Side-chain replacements in a minibinder against a Streptomyces TIR domain protein

Target, a Toll/interleukin-1 receptor (TIR) domain-containing protein from Streptomyces: MPRIFINYRTSDALATATLLDRELTARFGADEIFRAGRSIGAGLKFPDEIRKGLRKCDVLVALIGPGWRDACTRDGGRALDDENDWVRVEITEAFRYGLSVLPVLLDRTPRLTRSDVPKALAELTEVQNLVLDHRYPDDGLDRISDAITAAIPELGKLQRPRPSVRSELADGGLRGNFFFGTSTTKGDNVAGDKHVHGPGGRRA

Starting binder, 73 residues: NKLTKEEREAVKLSAEVLEEMGEELKDPKVKKEFDELMKKLSKQIDDPDASYADVDPIFKEIMVLLYIHLESQ

The two are predicted to dock like this:
């Protein structure tokens, strides 16, 4: 019975969702991961089976890539402003049912502010976010796994051994993270500038 | 409305995953339908004027096709 729900917009984050699915499967087992696409295969936007599955989960991981905020519908309106948008509905239902919601900013996606989202998603901007860079995913994946285990402590017993974090730390990995993290993840101006100028969805 | 550089990169990465998933399709009729949808998607991705409204519906069609047929295999 799955306890972890991965929420994402396909065109925005399918590659990262696939990476995360594989990694969490390796760490926690495939039967812990809810695969959102299954209900799309039934031809329904939000069948009762998805809602039932989401209610049984303990954690929703929301993947937020560069296209998440400003994705548009065919009519030119912003997808997140549509109350029937699949990505939006899954997040609002997760909050409603008391799931732990883990926002994960992908790559250089800047932090969300309240002005970035509709009121229905305002809680999302108040939760501490994680980050995941698909080019250097190890630290982000470890932190996502740790956040999941913090929310679902019994999954800590099911986690498979990975190449030893202690061995990596002994080789200077921790020291590198301390000092290296101040230099390589800088995306100040470029990422912020682009998202400040992102086209606001227009409703037609 | 047009895809930014970062958005287009994410769309391209997502399309690469669809292509990999499609390699697992065994039914030739389904594979042909998949290939036609991927061509349609590729044309939109290559269009410098494309927006999310142009690519998202195609992504959804491809995901539906993959989900129905890979799960049943």
């Amino acid at each position: 019975m799955p306890r972890i729900f991965i929420n994402y917009r396909t065109s925005d984050a399918l590659a990262t969702a696939t990476l995360l699915d594989r990694e969490l499967t390796a760490r926690f087992g495939a039967d812990e991961i809810f695969r959102a696409g299954r209900s799309i295969g039934a031809g329904l936007k939000f069948p009762d089976e998805i809602r039932k599955g989401l209610r049984k989960c303990d954690v929703l991981v929301a993947l937020i890539g560069p296209g998440w905020r400003d994705a548009c519908t065919r009519d030119g309106g912003r997808a997140l402003d549509d109350e029937n948008d699949w990505v939006r509905v899954e997040i609002t239902e997760a909050f409603r049912y008391g799931l732990s919601v883990l926002p994960v900013l992908l790559d250089r996606t800047p932090r969300l502010t309240r002005s970035d989202v509709p009121k229905a998603l305002a809680e999302l901007t108040e939760v501490q976010n994680l980050v995941l860079d698909h080019r250097y995913p190890d630290d982000g994946l470890d932190r996502i796994s740790d956040a999941i285990t913090a929310a679902i402590p019994e999954l800590g017993k099911l986690q498979r051994p990975r190449p030893s974090v202690r061995s990596e730390l002994a080789d200077g990995g921790l020291r590198g993270n301390f000092f290296f993290g101040t230099s390589t993840t800088k995306g100040d101006n470029v990422a912020g500038d682009k998202h400040v100028h992102g086209p606001g969805g227009r409703r037609a | 409305n047009k895809l930014t550089k970062e958005e287009r990169e994410a769309v391209k990465l997502s399309a690469e995953v669809l292509e990999e998933m499609g390699e697992e399709l065994k039914d030739p009729k389904v594979k042909k339908e998949f290939d036609e949808l991927m061509k349609k998607l590729s044309k939109q991705i290559d269009d410098p004027d494309a927006s999310y409204a142009d690519v998202d519906p195609i992504f959804k069609e491809i995901m539906v096709l993959l989900y129905i047929h890979l799960e049943s295999q």

The site centred on target residues Thr10 to Ala15 and a second patch from Pro66 to Arg74. On binder helix 1, Ser14 hydrogen-bonded to the target backbone, Val17 and Leu18 lay against target Leu14, and Glu6, Glu7 and Ala10 met target Pro66. On binder helix 3, Asp56 hydrogen-bonded to target Ser11, while Phe59 and Met63 covered target Ser11 and Thr10.

All structures and outcomes described here were computed from models of the interface, and none was measured. Each candidate was made from the template, meaning the best design up to that point, and compared with it.

1. The binder replacements Lys5→Arg and Leu18→Asn, both on helix 1, came out far behind in the prediction. Lys5 had made no lasting target contact, whereas Leu18 had rested on target Leu14. The candidate could not be placed reliably. Putting a polar amide into a hydrophobic contact was the likelier cause, although the two changes were not separated.

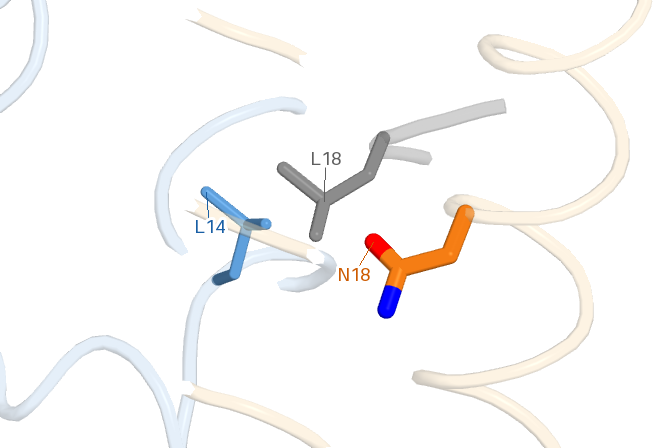
Binder Leu18→Asn beside target Leu14, with the old side chain in gray, the new one in orange and the target in blue. Throughout, dashed lines are the polar contacts of just the one model drawn; the description keeps to bonds found in a majority of the models.

2. With Ala10→Leu and Ser14→His on helix 1, the modelled interface deteriorated severely. Ala10 had sat against target Pro66, and Ser14 had hydrogen-bonded to the backbone of target Thr10, Ser11 and Leu14. No dependable binding arrangement emerged, perhaps because one or both larger side chains crowded these close contacts.

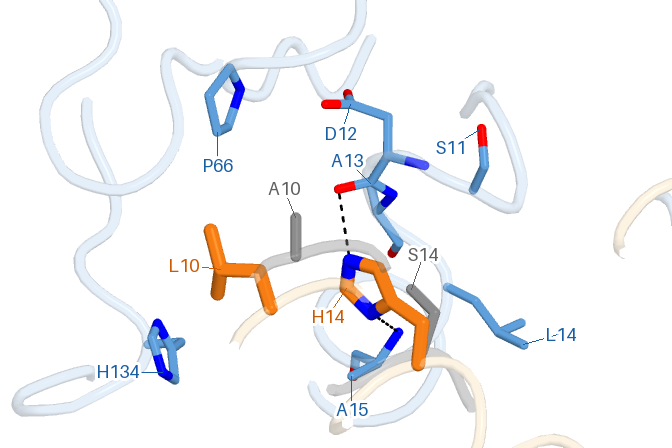
Ser14→His and Ala10→Leu with target Ser11 to Ala15, Pro66 and His134.

3. Asn1→Leu at the binder's N-terminus and Ala53→Leu on helix 3 scored about level with the template, which was retained. Ala53 had only grazed the target, while Leu53 lay against target Cys72 and Gly76. Position 1 remained marginal, and in the shifted pose binder Tyr52 reached target Asp70. The added packing brought no evident advantage.

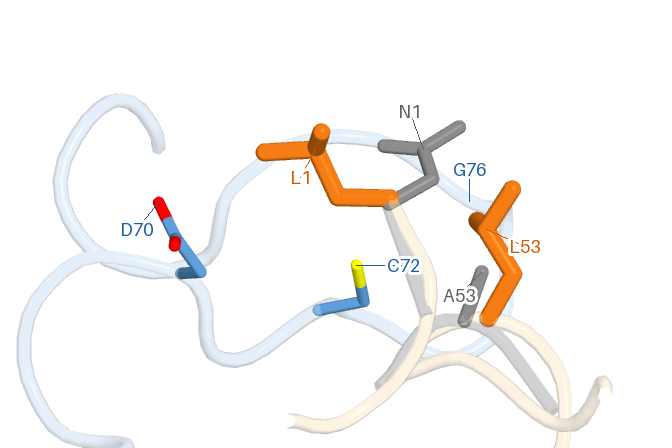
Ala53→Leu and Asn1→Leu near target Asp70, Cys72 and Gly76, with the old binder superposed on the new pose.

4. A candidate combining Ser14→Asn on helix 1 with Asp56→Trp on helix 3 greatly underperformed in silico. Both original residues had formed hydrogen bonds at target Ser11, and the new complex was too uncertain for contacts to be assigned. A bulky indole could hardly reproduce the bonding of a carboxylate, but this candidate alone could not show which replacement was responsible.

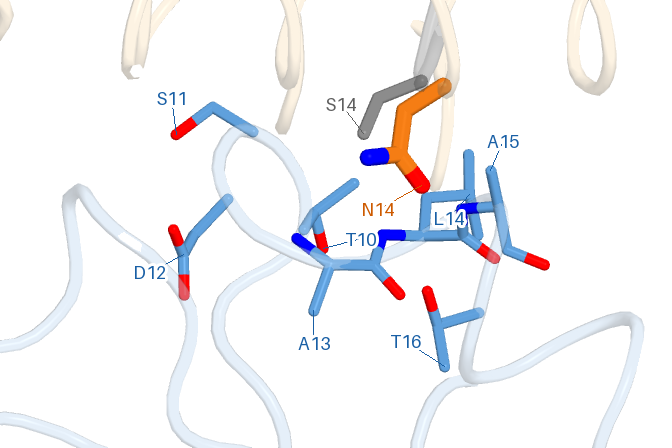
Ser14→Asn against target Thr10 to Thr16, with the candidate superposed on the template's pose.

5. Together, Asn1→Met, Glu6→Trp and Tyr67→Lys were far inferior by the score. In the template, Asn1 had brushed target Cys72, Glu6 on helix 1 had met target Pro66, and Tyr67 on helix 3 had leaned on target Arg38. The prediction gave no trustworthy placement. Repulsion between lysine and Arg38 was one possible cause, and crowding by tryptophan was another.

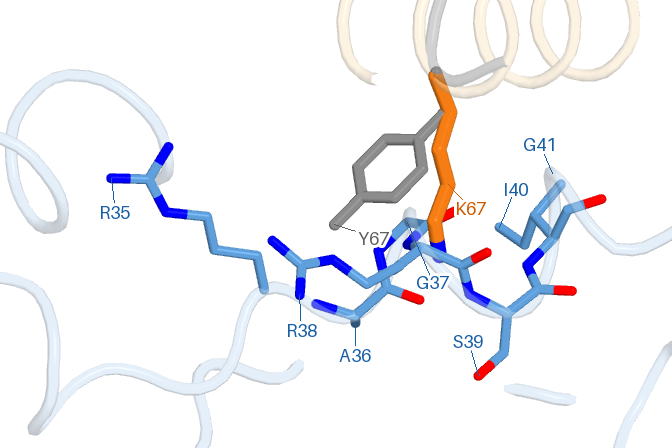
Tyr67→Lys near target Arg35 to Gly41, with the candidate overlaid on the template's pose.

6. The pair Asn1→Leu and Asp56→Val was expected to hurt considerably. The binder's position on the target became uncertain. Because Leu1 had been tolerated in candidate 3, suspicion fell on valine, which could not make the side-chain hydrogen bond from position 56 to target Ser11. Tryptophan in candidate 4 had removed the same carboxylate.

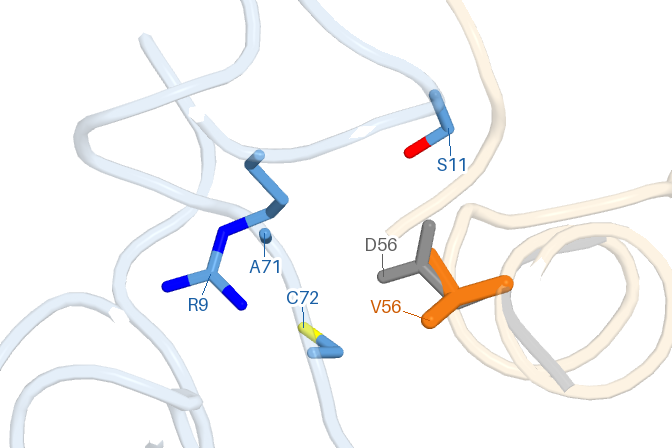
Asp56→Val among target Arg9, Ser11, Ala71 and Cys72, with the candidate placed in the template's pose.

7. With Ser14→Asn and Glu16→Ala, both on helix 1, the candidate outperformed the template in silico and took its place. The pose shifted, and Asn14 hydrogen-bonded to the backbone of target Ser11, Asp12, Leu14 and Ala15, giving up serine's bond to Thr10. Position 16 had no stable target contact before or after. The gain plausibly came from the longer amide, which can both donate and accept hydrogen bonds. This result also implicated Trp56 in the outcome of candidate 4.

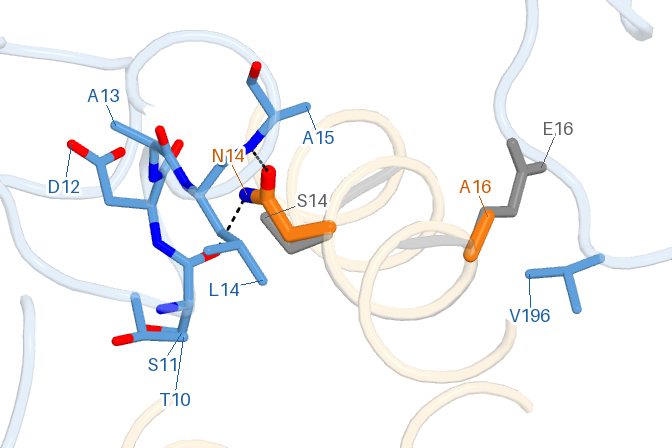
Ser14→Asn and Glu16→Ala with target Thr10 to Ala15 and Val196, the old binder overlaid on the new pose.

8. Phe59→Gln and Glu71→Asp on helix 3 left the candidate far behind in the prediction. Phe59 had covered target Thr10 and Ser11, but glutamine met only Ser11, and position 71 lost a faint contact with target Arg38. As the binder moved, its Asn14 exchanged a backbone bond at target Asp12 for one at Thr10. New packing on target Thr18 and Arg74 did not compensate, suggesting that the aromatic ring had helped seat the binder.

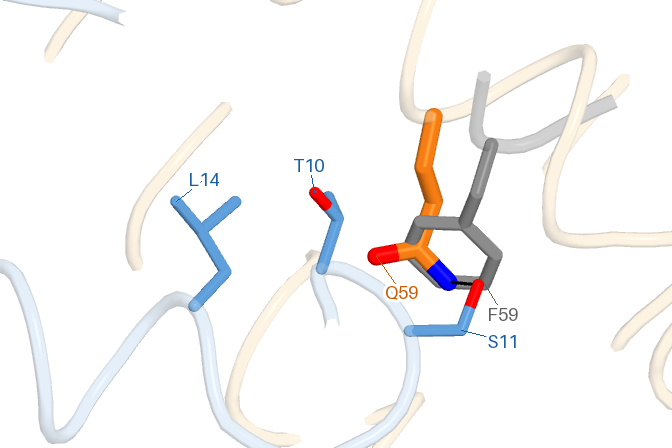
Phe59→Gln beside target Thr10, Ser11 and Leu14.

9. After Tyr52→Leu and Lys60→Glu on helix 3, the modelled interface improved greatly, and both were carried forward. Leu52 rested on target Asp70, in place of tyrosine's contacts with Gly67 and Ala71. The pose shifted, and binder Asp56 gained packing on target Ala71 and a hydrogen bond to the backbone of Cys72. Lys60 had made no steady contact, while Glu60 just reached target Arg9 and Ser39. Either the reseating or a better charge match near arginine could have contributed.

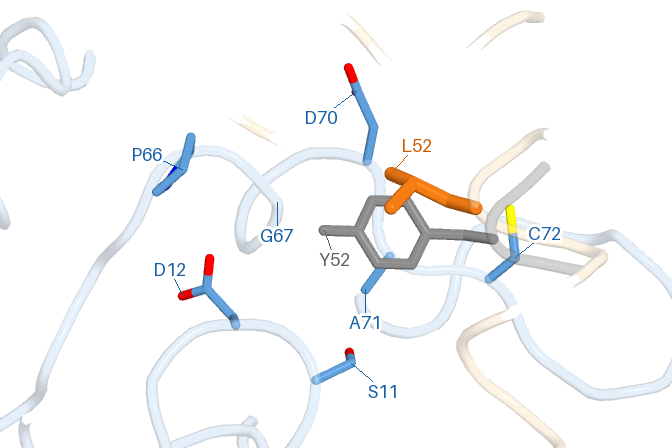
Tyr52→Leu with target Gly67, Asp70, Ala71, Cys72 and neighbouring residues.

10. Glu7→Gln on helix 1, with Leu52→Tyr and Tyr67→Met on helix 3, proved superior by the score and gave the next template. Glu7 had held a negative charge near target Asp70, whereas neutral Gln7 hydrogen-bonded to that residue and to the backbone of Pro66. The restored Tyr52 spread across target Gly67, Asp70, Ala71 and Cys72. Met67 only skimmed target Arg38, to which Tyr67 had hydrogen-bonded. Relief of charge repulsion was a reasonable explanation, though no replacement was tested alone.

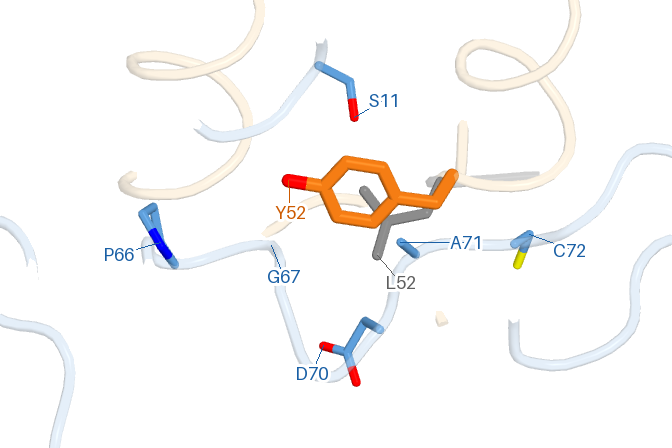
Leu52→Tyr with target Ser11, Pro66, Gly67 and Asp70 to Cys72.

11. The helix 1 replacements Asn14→Val and Glu20→Val underperformed in silico by a wide margin. Val14 still touched target Ser11 and Leu14 but made none of asparagine's backbone hydrogen bonds, and Val20 lost glutamate's contact with target Phe179. Binder Pro57 and Phe59 also came away from target Arg74 and Thr10, respectively. Nonpolar packing at position 14 appeared to be a poor substitute for hydrogen bonding, although position 20 may have shared the blame.

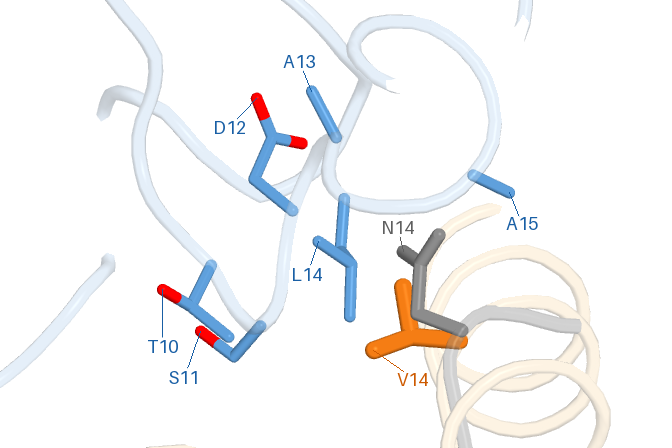
Asn14→Val against target Thr10 to Ala15.

12. Glu20→Arg on helix 1, Lys31→Arg on helix 2 and Glu60→Tyr on helix 3 left the prediction essentially unchanged and were not adopted. Arg20 kept the contact with target Phe179, and position 31 stayed outside the interface. Where Glu60 had grazed target Arg74, Tyr60 hydrogen-bonded to it and lay along target Ile40 to Ala42. The contacts did not explain why this broader footprint yielded no gain.

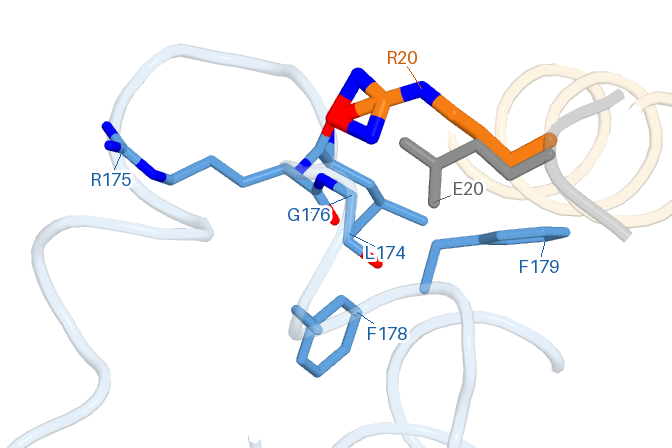
Glu20→Arg near target Leu174, Arg175, Gly176, Phe178 and Phe179.

13. A candidate carrying Leu13→Ala on helix 1 and Val64→Ala on helix 3 roughly tied with the template, which stayed in place. Leu13 had contacted target Ala15 and His134, while alanine scarcely reached Ala15. Position 64 lost its contact with target Gly41, and the pose shifted. Both larger side chains therefore seemed dispensable in this setting.

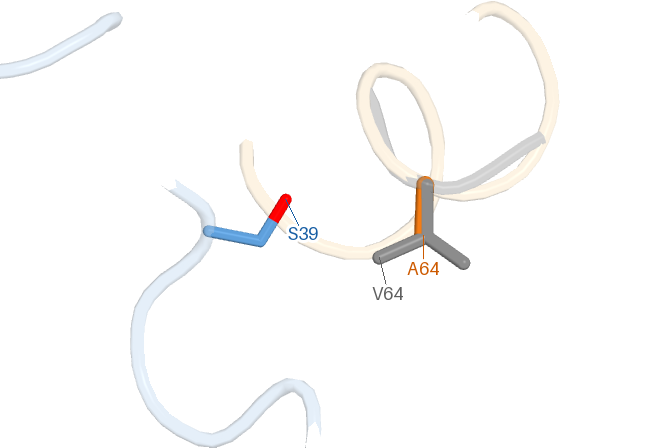
Val64→Ala near target Ser39, with the old binder superposed on the new pose.

14. Gln7→Leu on helix 1 and Leu70→Tyr on helix 3 were markedly inferior by the score. Leu7 lay against target Pro66 and Gly67 but lacked glutamine's hydrogen bonds to Asp70 and the Pro66 backbone. Position 70 lost only a glancing contact with target Phe180, while binder Tyr52 left target Cys72 and bonded to Ser11. Loss of the polar contacts at position 7 was the more probable cause.

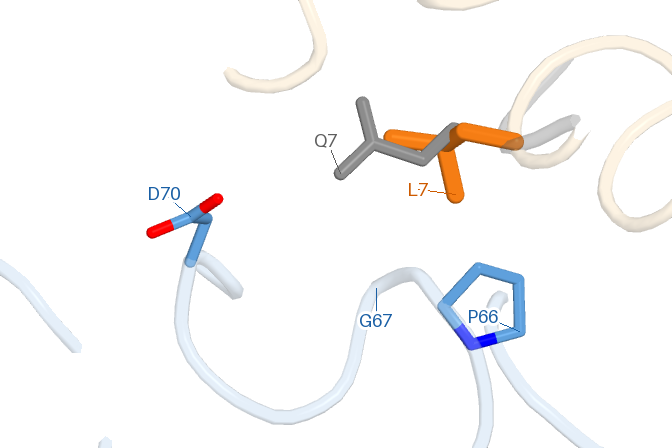
Gln7→Leu beside target Pro66, Gly67 and Asp70.

15. With Asn14→Phe on helix 1 and Glu71→His on helix 3, the modelled interface deteriorated sharply. Glu71 had made no persistent contact in the template, whereas Asn14 had nestled against the target backbone between Ser11 and Ala15. No reliable complex was obtained, probably because a phenyl ring could neither fit that space nor supply its hydrogen bonds.

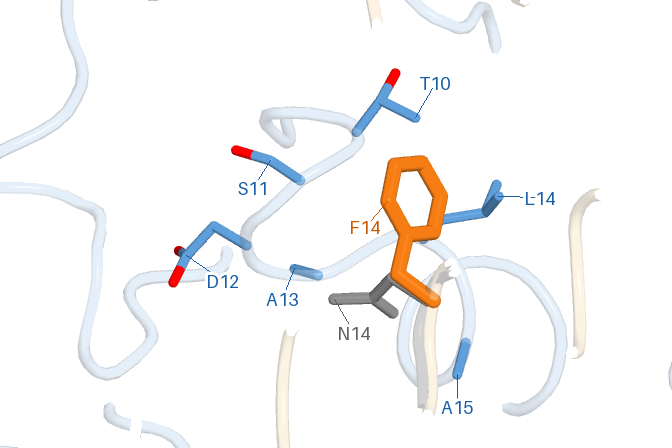
Asn14→Phe against target Thr10 to Ala15, with the candidate overlaid on the template's pose.

Candidate 10 was the best design overall. It came out far ahead of the starting binder, with a confidently predicted interface, and carried Glu7→Gln, Ser14→Asn, Glu16→Ala, Lys60→Glu and Tyr67→Met. Position 52 had returned to its original tyrosine.

Final binder: NKLTKEQREAVKLNAAVLEEMGEELKDPKVKKEFDELMKKLSKQIDDPDASYADVDPIFEEIMVLLMIHLESQ

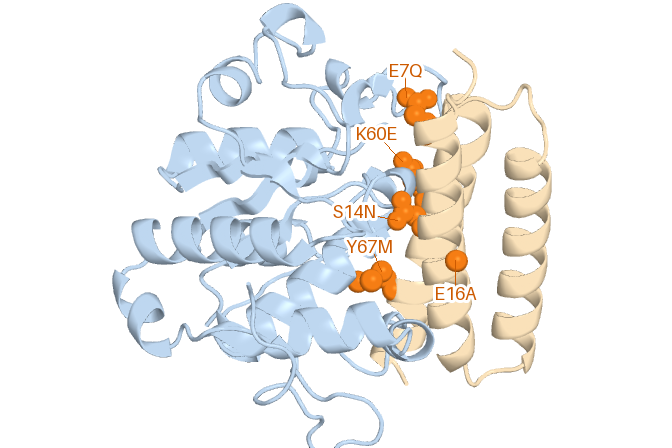
The final complex, with the target in pale blue, the binder in pale orange and side chains that differ from the start as orange spheres.

The predictions favoured a binder with well-fitted polar side chains at three positions: asparagine at 14 for the target backbone from Ser11 to Ala15, neutral glutamine at 7 for target Pro66 and Asp70, and aspartate at 56 between target Ser11 and Cys72. Around these, they favoured hydrophobic support from binder Leu18 on target Leu14 and Phe59 on target Thr10 and Ser11, with a small Ala10 against target Pro66. Tyrosine and leucine both appeared in improved designs at binder position 52, while positions 13, 53, 60 and 64 tolerated change.

Since replacements were always made in groups, these preferences remained inferences. The predictions argued against bulky or nonpolar residues at binder positions 14 and 56, polar amides at 18 and 59, leucine or a negative charge at 7, and possibly lysine facing target Arg38. They gave little reward for added contact area alone.